Nanobody variants against a RelE/StbE family toxin

The target was a RelE/StbE family addiction module toxin from Lactobacillales, possibly a single domain of it.

Target sequence: MKIRQTPAFKRDLKRYKKKHYDITKVKVAVECIISKDTYKLKTVYKDHSLKGNWQGYRELHIEDDWLLIYKIEKESITLVLTRTGKHDDLFD

Starting nanobody, numbered sequentially along the chain: QVQLQESGGGLVQPGGSLRLSCAASGFEDPFDFFYWVRQAPEKGLEWVSTIDDRGSGTWYADSVKGRFTVSRDNAKNTLYLQMNSLKPEDAAQYYCAKLDIGDFTEIFMYRGQGTQVTVSS

Structure prediction before any mutation:
């Protein structure tokens, strides 16, 4: 599985590091995705499919209001890290 | 500076066993999650197994569950993959890998050069 990161995701990481968030929690969530720990994704991260303009994407909760948006591209076997941050920062 | 070195590959018969090793060095945090991945010719990388920082949490791909066991010796910074009941479809270049967030600006997947596992009668 390849990991791809959008420019927006990289900016999100940098911004949240400057705000003193513990962005190692993003790494831990990504490790859960890679390892296909579906029980922990469902129960701890509340992982679910997005709808509407985000059709085909998934989101999980690193914390209650802190989201990771990602997509699995099956043809290229690629994890696309798309966005991360607080709900209001992502959905304005 | 960051180095992963796999070893222990070779030729075995179907039903045989091999134990792979991965020496890890140069990481600022040596107590982290590590992965075993493999690549057969003209195929993409396939995730095989994950081990957590203490070795108590382990995860396996469905294709290897019950046959492969991942372990680690943190005093030696070494990871192991015990492969039992090997099948021809297990033949691949095997890599150990680590996810790192660097200076928190992006996520990287580090891997070594790999070790070849060949299964033939």
């Amino acid at each position: 599985m390849k990991i791809r990161q959008t420019p927006a995701f990289k900016r999100d990481l940098k911004r949240y590091k400057k705000k003193h968030y513990d962005i190692t929690k993003v790494k831990v969530a990504v490790e859960c995705i890679i390892s296909k720990d579906t029980y922990k994704l469902k129960t701890v991260y509340k992982d679910h499919s997005l709808k509407g303009n985000w059709q085909g994407y998934r989101e999980l909760h690193i914390e209650d209001d802190w989201l990771l948006i990602y997509k699995i591209e099956k043809e290229s076997i690629t994890l696309v890290l798309t966005r991360t941050g607080k709900h209001d920062d992502l959905f304005d | 500076q960051v180095q992963l070195q796999e070893s222990g590959g070779g030729l075995v018969q179907p039903g045989g066993s091999l134990r792979l090793s991965c020496a890890a060095s140069g990481f600022e945090d040596p107590f982290d999650f590590f992965y075993w991945v493999r690549q057969a010719p003209e195929k993409g990388l396939e995730w095989v197994s994950t081990i957590d920082d203490r070795g108590s949490g382990t995860w396996y791909a469905d294709s290897v569950k019950g046959r492969f066991t991942v372990s680690r010796d943190n005093a030696k910074n070494t990871l192991y993959l015990q492969m039992n009941s090997l099948k021809p479809e297990d033949a691949a270049q095997y890599y150990c890998a680590k996810l790192d967030i660097g200076d928190f600006t992006e996520i990287f997947m580090y891997r070594g050069q790999g070790t070849q596992v060949t299964v033939s009668s």

All structures and binding outcomes here were estimated by computation, and none was measured.

Scoring the first mutant, T50→L in CDR2 with E106→R in CDR3, suggested much poorer binding than for the starting design, which remained the incumbent. T50 had hydrogen-bonded to target S35, and E106 had formed a salt bridge with target K10. The mutant could not be placed reliably. Leucine lacks the hydroxyl and arginine reverses the charge, so either could have been responsible.

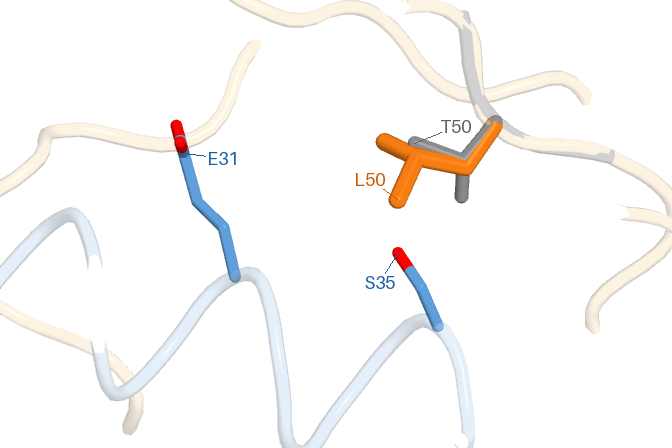
T50→L near target E31 and S35, with the old side chain gray, the new one orange and target residues blue. Dashes in these pictures mark polar contacts in a single prediction; some don't hold up in repeat predictions, and the text doesn't count them.

With D32→S and F33→G in CDR1, predicted binding came out far weaker than for the incumbent. D32 had paired with target K27, while F33 had rested against target E31 on the same helix. No dependable complex emerged, plausibly because a charge and an aromatic surface were removed together.

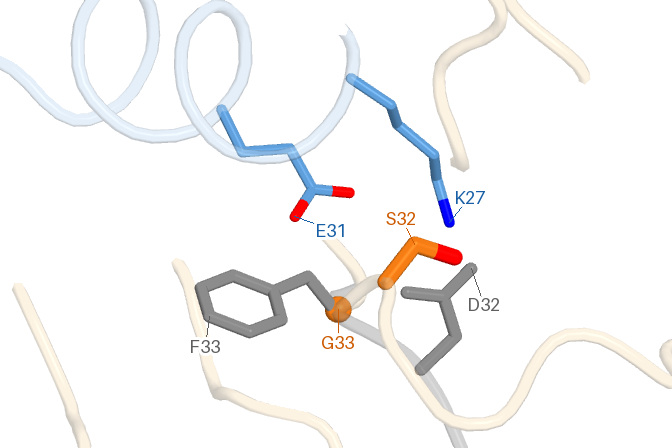
D32→S and F33→G beside target K27 and E31.

The computed outcome of T50→M with L99→F in CDR3 was a large loss of binding. L99 had nestled among target K27, V30, E31 and I34. The mutant's placement was uncertain: phenylalanine may have been too bulky there, but methionine also removed the hydroxyl suited to target S35.

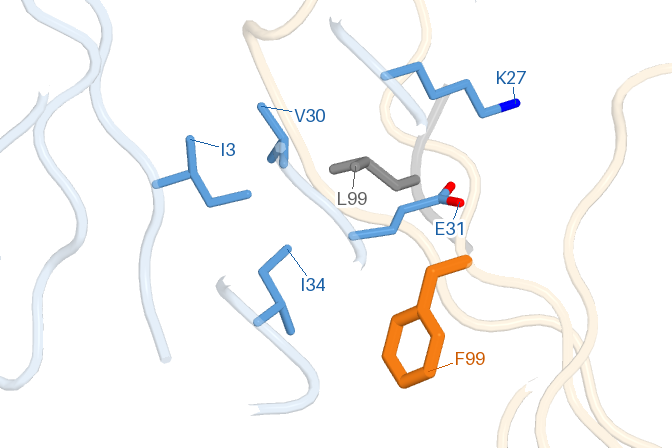
L99→F among target I3, K27, V30, E31 and I34.

Modelling L99→D alone suggested much poorer binding. No trustworthy pose was found. Aspartate would put a charge against the hydrophobic target residues V30 and I34, and beside acidic E31, which probably explained the need for a nonpolar side chain.

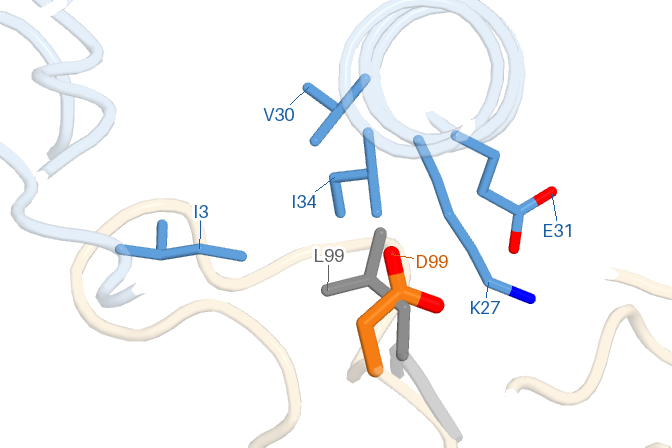
L99→D among target I3, K27, V30, E31 and I34.

With I107→S in CDR3, predicted binding was far weaker than for the incumbent. I107 had made a backbone hydrogen bond to Q5 on a target strand and touched target F9. The mutant had no well-defined binding position. Serine offers the same backbone groups, so the missing hydrophobic bulk was the likelier cause.

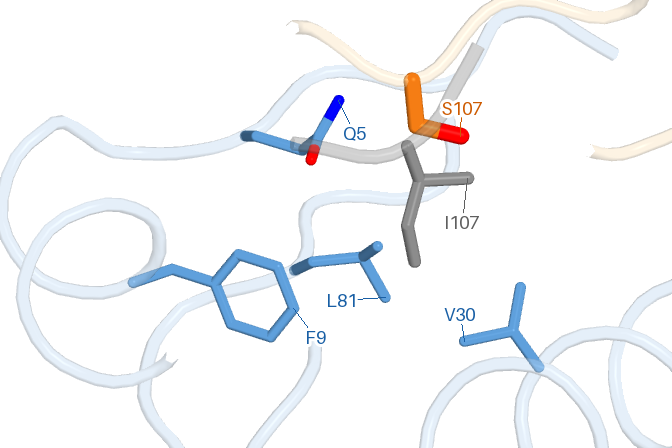
I107→S near target Q5, F9, V30 and L81.

The predicted outcome of D100→Y with I101→T, both in CDR3, was a gain in binding, and this mutant became the incumbent. D100 had only grazed target K27, and Y100 found no lasting partner. T101 kept the isoleucine's contact with target K27 but not with I23. Elsewhere, binder F104 gained target L13 and K27 and binder M109 reached target I3, while other contacts lapsed, including the backbone bond from binder L45 to target M1. The loop may have settled more favorably, but neither replacement could be credited alone.

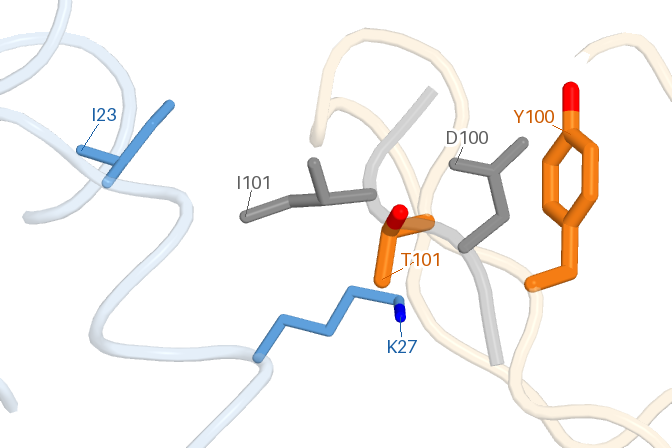
D100→Y and I101→T near target I23 and K27.

Scoring I107→L with M109→D in CDR3 suggested much poorer binding than for the new incumbent. L107 kept the backbone bond to target Q5 but shifted its packing from target Q5 and F9 to K27 and V30. D109 still lay against target I3, a poor partner for a carboxylate. Binder F104 also traded target L13, T24 and K27 for K17, hinting at a wider disturbance of the loop.

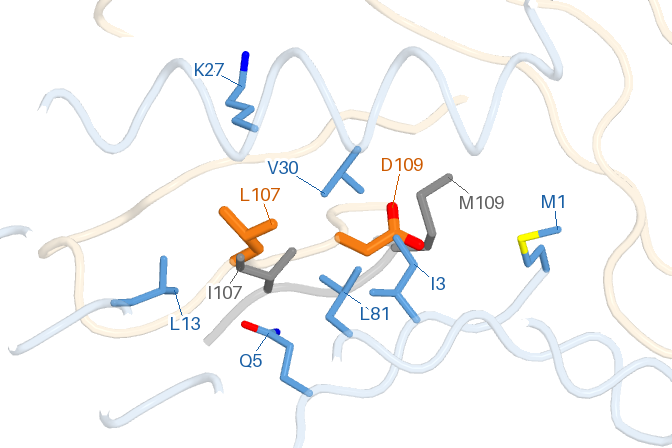
I107→L and M109→D with target I3, Q5, K27 and V30.

With D32→T and E106→K, modelled binding came out far weaker than for the incumbent. The two acids had formed salt bridges with target K27 and K10, respectively, and the mutant could not be positioned with confidence. A more positive binder probably suited this lysine-rich surface less well.

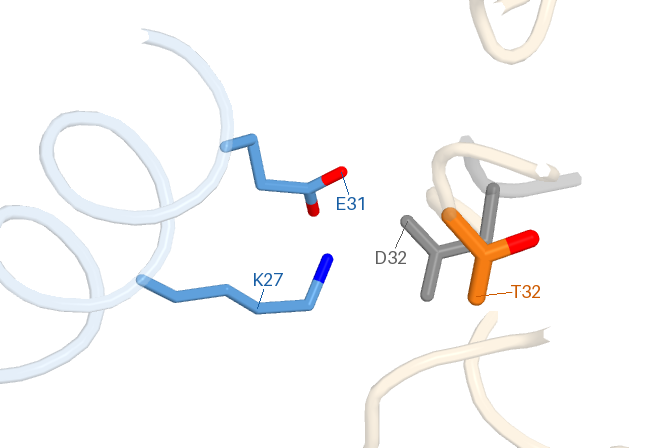
D32→T beside target K27 and E31.

The outcome of D32→Q with M109→L was a large predicted loss of binding. No reliable complex was obtained. Neutral glutamine could not keep the salt bridge to target K27, and branched leucine may have fitted target I3 less well than flexible methionine.

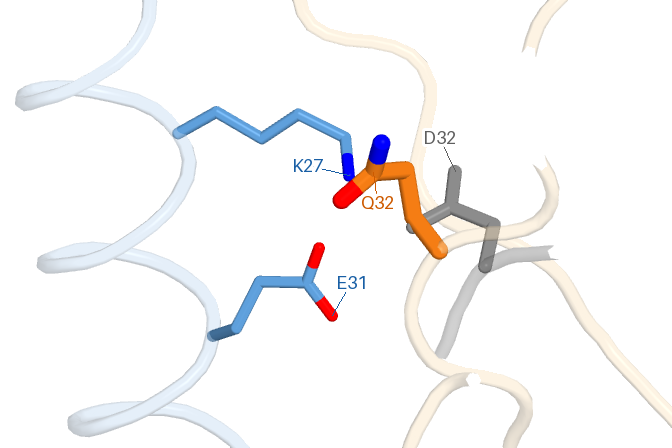
D32→Q beside target K27 and E31.

Modelling F104→L in CDR3 suggested better binding, and the replacement joined Y100 and T101 in the incumbent. The phenylalanine had touched target L13, I23, T24 and K27, whereas leucine lay against K17 and I23. Binder L99 gained packing with target K27, and framework L45 recovered its backbone bond to target M1, although the salt bridge from binder E106 to target K10 disappeared. The smaller hydrophobic side chain may have let the rest of the binder seat better.

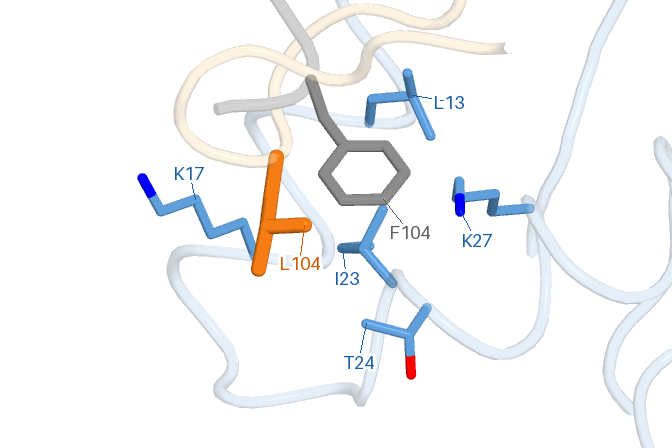
F104→L among target L13, K17, I23, T24 and K27.

With Y35→N in CDR1, predicted binding came out far weaker than for this incumbent. Y35 had hydrogen-bonded to target E31 and leaned on target I34. Asparagine kept a bond to E31 but did not reach I34, and binder T50 lost its bond to target S35. The ring's bulk therefore seemed to supply something that a polar group alone could not.

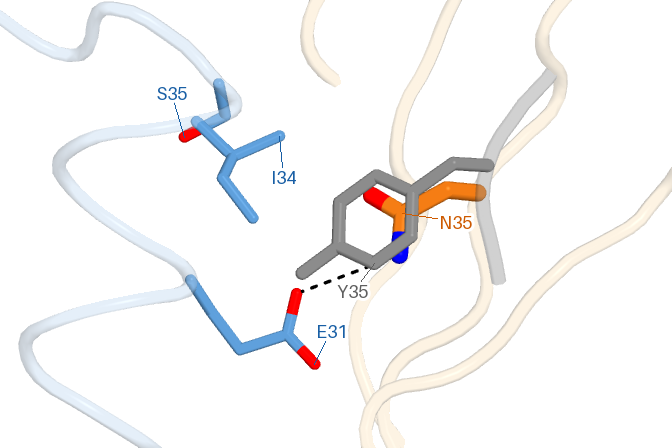
Y35→N near target E31, I34 and S35.

The computed outcome of F33→N with T105→D in CDR3 was a large loss of binding. Locally, little looked amiss: N33 stayed against target E31 and added a hydrogen bond, and D105 kept the threonine's contact with target K14. However, binder D103 lost its salt bridge to target K17 and binder L104 left target I23, so the harm may have been indirect.

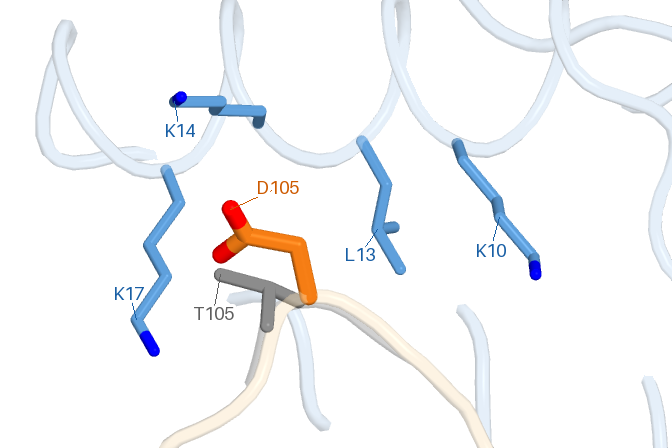
T105→D near target K10, L13, K14 and K17.

Scoring L104→Q suggested poorer binding, though the drop was smaller than the earlier ones. Glutamine retained the contacts with target K17 and I23 and added a hydrogen bond to the I23 backbone. That apparently did not make up for binder D103 losing its salt bridge to K17 and binder I107 parting from target V30 and L81.

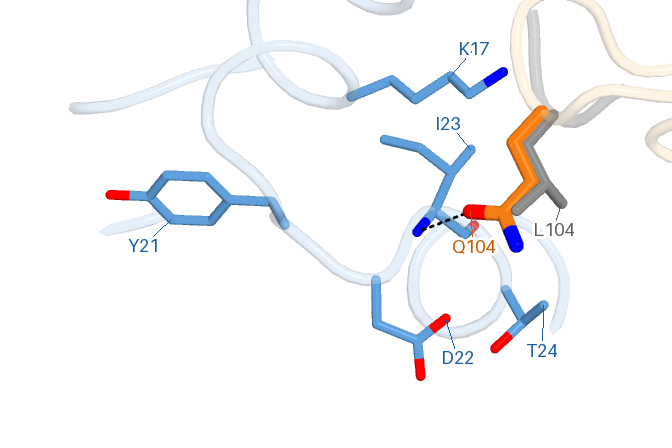
L104→Q near target K17, Y21, D22, I23 and T24.

With D103→I in CDR3, modelled binding was far weaker than for the incumbent. D103 had held target K17 through both a salt bridge and a backbone hydrogen bond. Isoleucine made no persistent contact, and binder L104 and I107 lost target I23 and V26, respectively. The aspartate probably anchored this stretch of the loop.

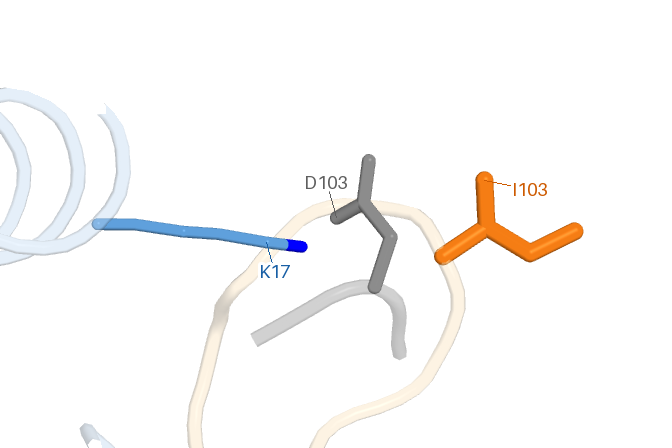
D103→I beside target K17.

The predicted outcome of Y35→M with T50→Y was a large loss of binding. The mutant's position on the target was unresolved. Methionine could not reproduce the tyrosine's hydrogen bond to target E31, and a tyrosine at binder position 50 may have crowded target S35, where the small threonine had fitted.

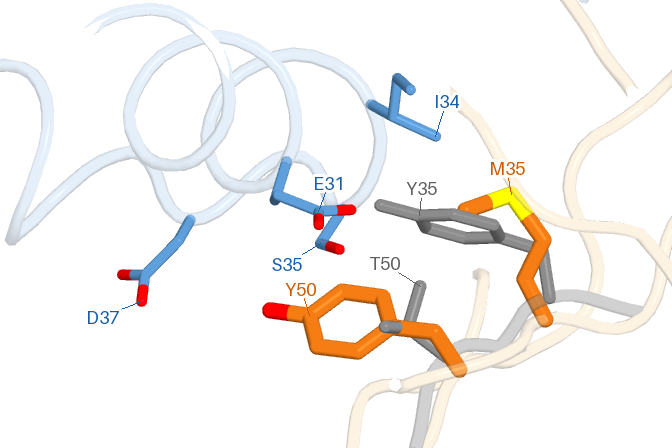
Y35→M and T50→Y near target E31, I34, S35 and D37.

Modelling T105→D on its own suggested much poorer binding, so this replacement was harmful even without F33→N. D105 stayed on target K14 and formed a new salt bridge with target K17. Meanwhile, binder D103 lost both its bonds to K17, and binder L104 lost target I23. The new acid seemed to compete for a lysine that already had a partner.

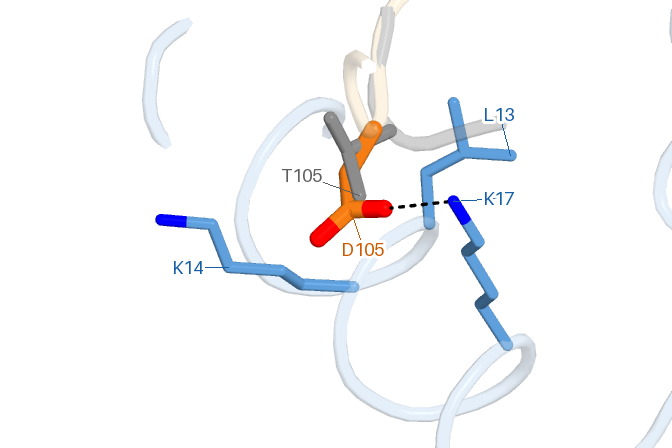
T105→D near target L13, K14 and K17.

With D32→T and D103→E, predicted binding came out far weaker than for the incumbent. No convincing pose was found. Threonine removed the charge facing target K27, while glutamate kept the charge for target K17 but lengthened its reach. Whether glutamate alone would have been tolerated remained open.

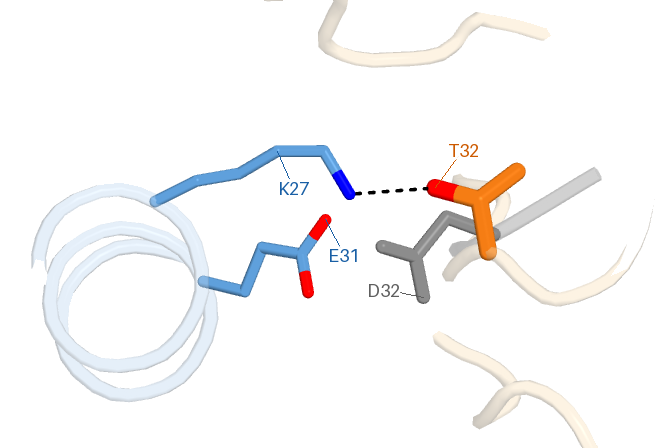
D32→T with target K27 and E31.

The computed outcome of D32→S with T101→I was a large loss of binding. Serine only brushed target K27, where aspartate had formed a salt bridge. The restored isoleucine added target I23 and T24 to its K27 contact, but binder L104 lost I23 and binder D103 let go of target K17. Either the missing charge or competition around I23 could have explained the result.

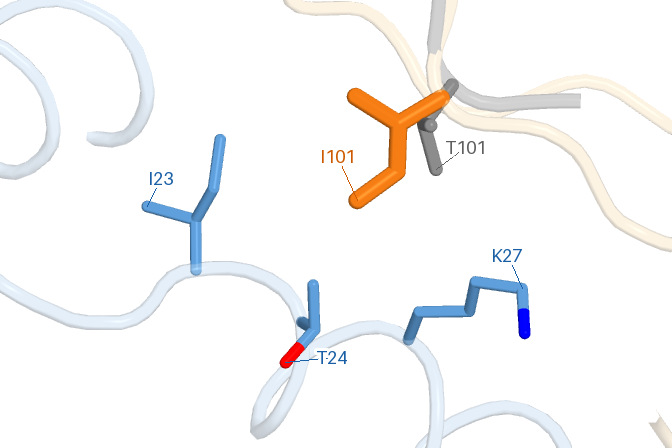
T101→I near target I23, T24 and K27.

Scoring T101→V with I107→V suggested much poorer binding. T101 had lain against target K27, and I107 against target V26, V30 and L81. The mutant could not be placed reliably, leaving it unclear whether the lost hydroxyl or the shorter hydrophobic side chain mattered more.

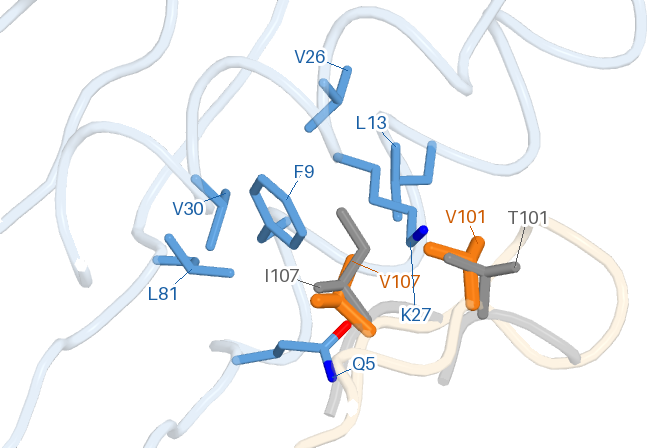
T101→V and I107→V with target Q5, V26, K27, V30 and L81.

The best design carried D100→Y, I101→T and F104→L. It was predicted to bind far better than the starting nanobody, with a confidently modelled interface.

Final sequence: QVQLQESGGGLVQPGGSLRLSCAASGFEDPFDFFYWVRQAPEKGLEWVSTIDDRGSGTWYADSVKGRFTVSRDNAKNTLYLQMNSLKPEDAAQYYCAKLYTGDLTEIFMYRGQGTQVTVSS

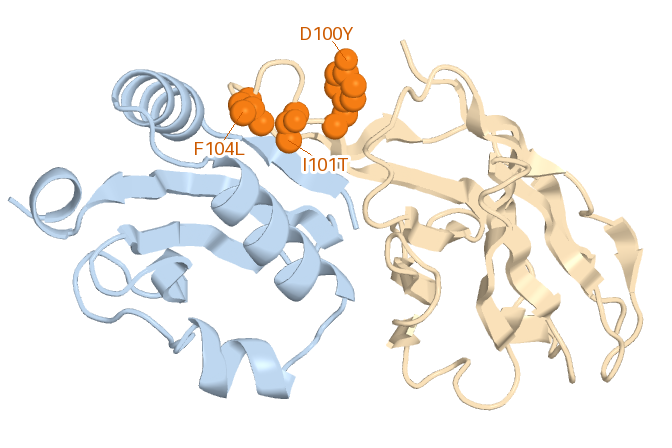
The final complex, with the target pale blue, the binder pale orange and side chains that differ from the start as orange spheres.

Overall, the predictions favored a binder that covered the target's hydrophobic patches with aliphatic CDR3 side chains: L99 on target V30 and I34, L104 on target I23, and I107 on target V26, V30 and L81. They also favored precisely placed acids, with binder D103 facing target K17 and binder D32 facing target K27, although D32 was only ever replaced alongside another residue. Around this core, the preferred design kept an aromatic hydrogen-bond donor at binder position 35 and a small hydroxyl-bearing side chain at 50. Binder Y100 and T101 were supported only as a pair, and the contacts of binder L45, W47 and W59 went untested.

The predictions argued against a charge at binder position 99, a small polar residue at 107 or 35, glutamine or phenylalanine in place of L104, and a competing acid at 105. Extra polar contacts were no guarantee of improvement, since the salt bridge from binder E106 to target K10 returned in several poorer mutants. The better guide was whether binder D103 stayed on target K17 and binder L104 on target I23.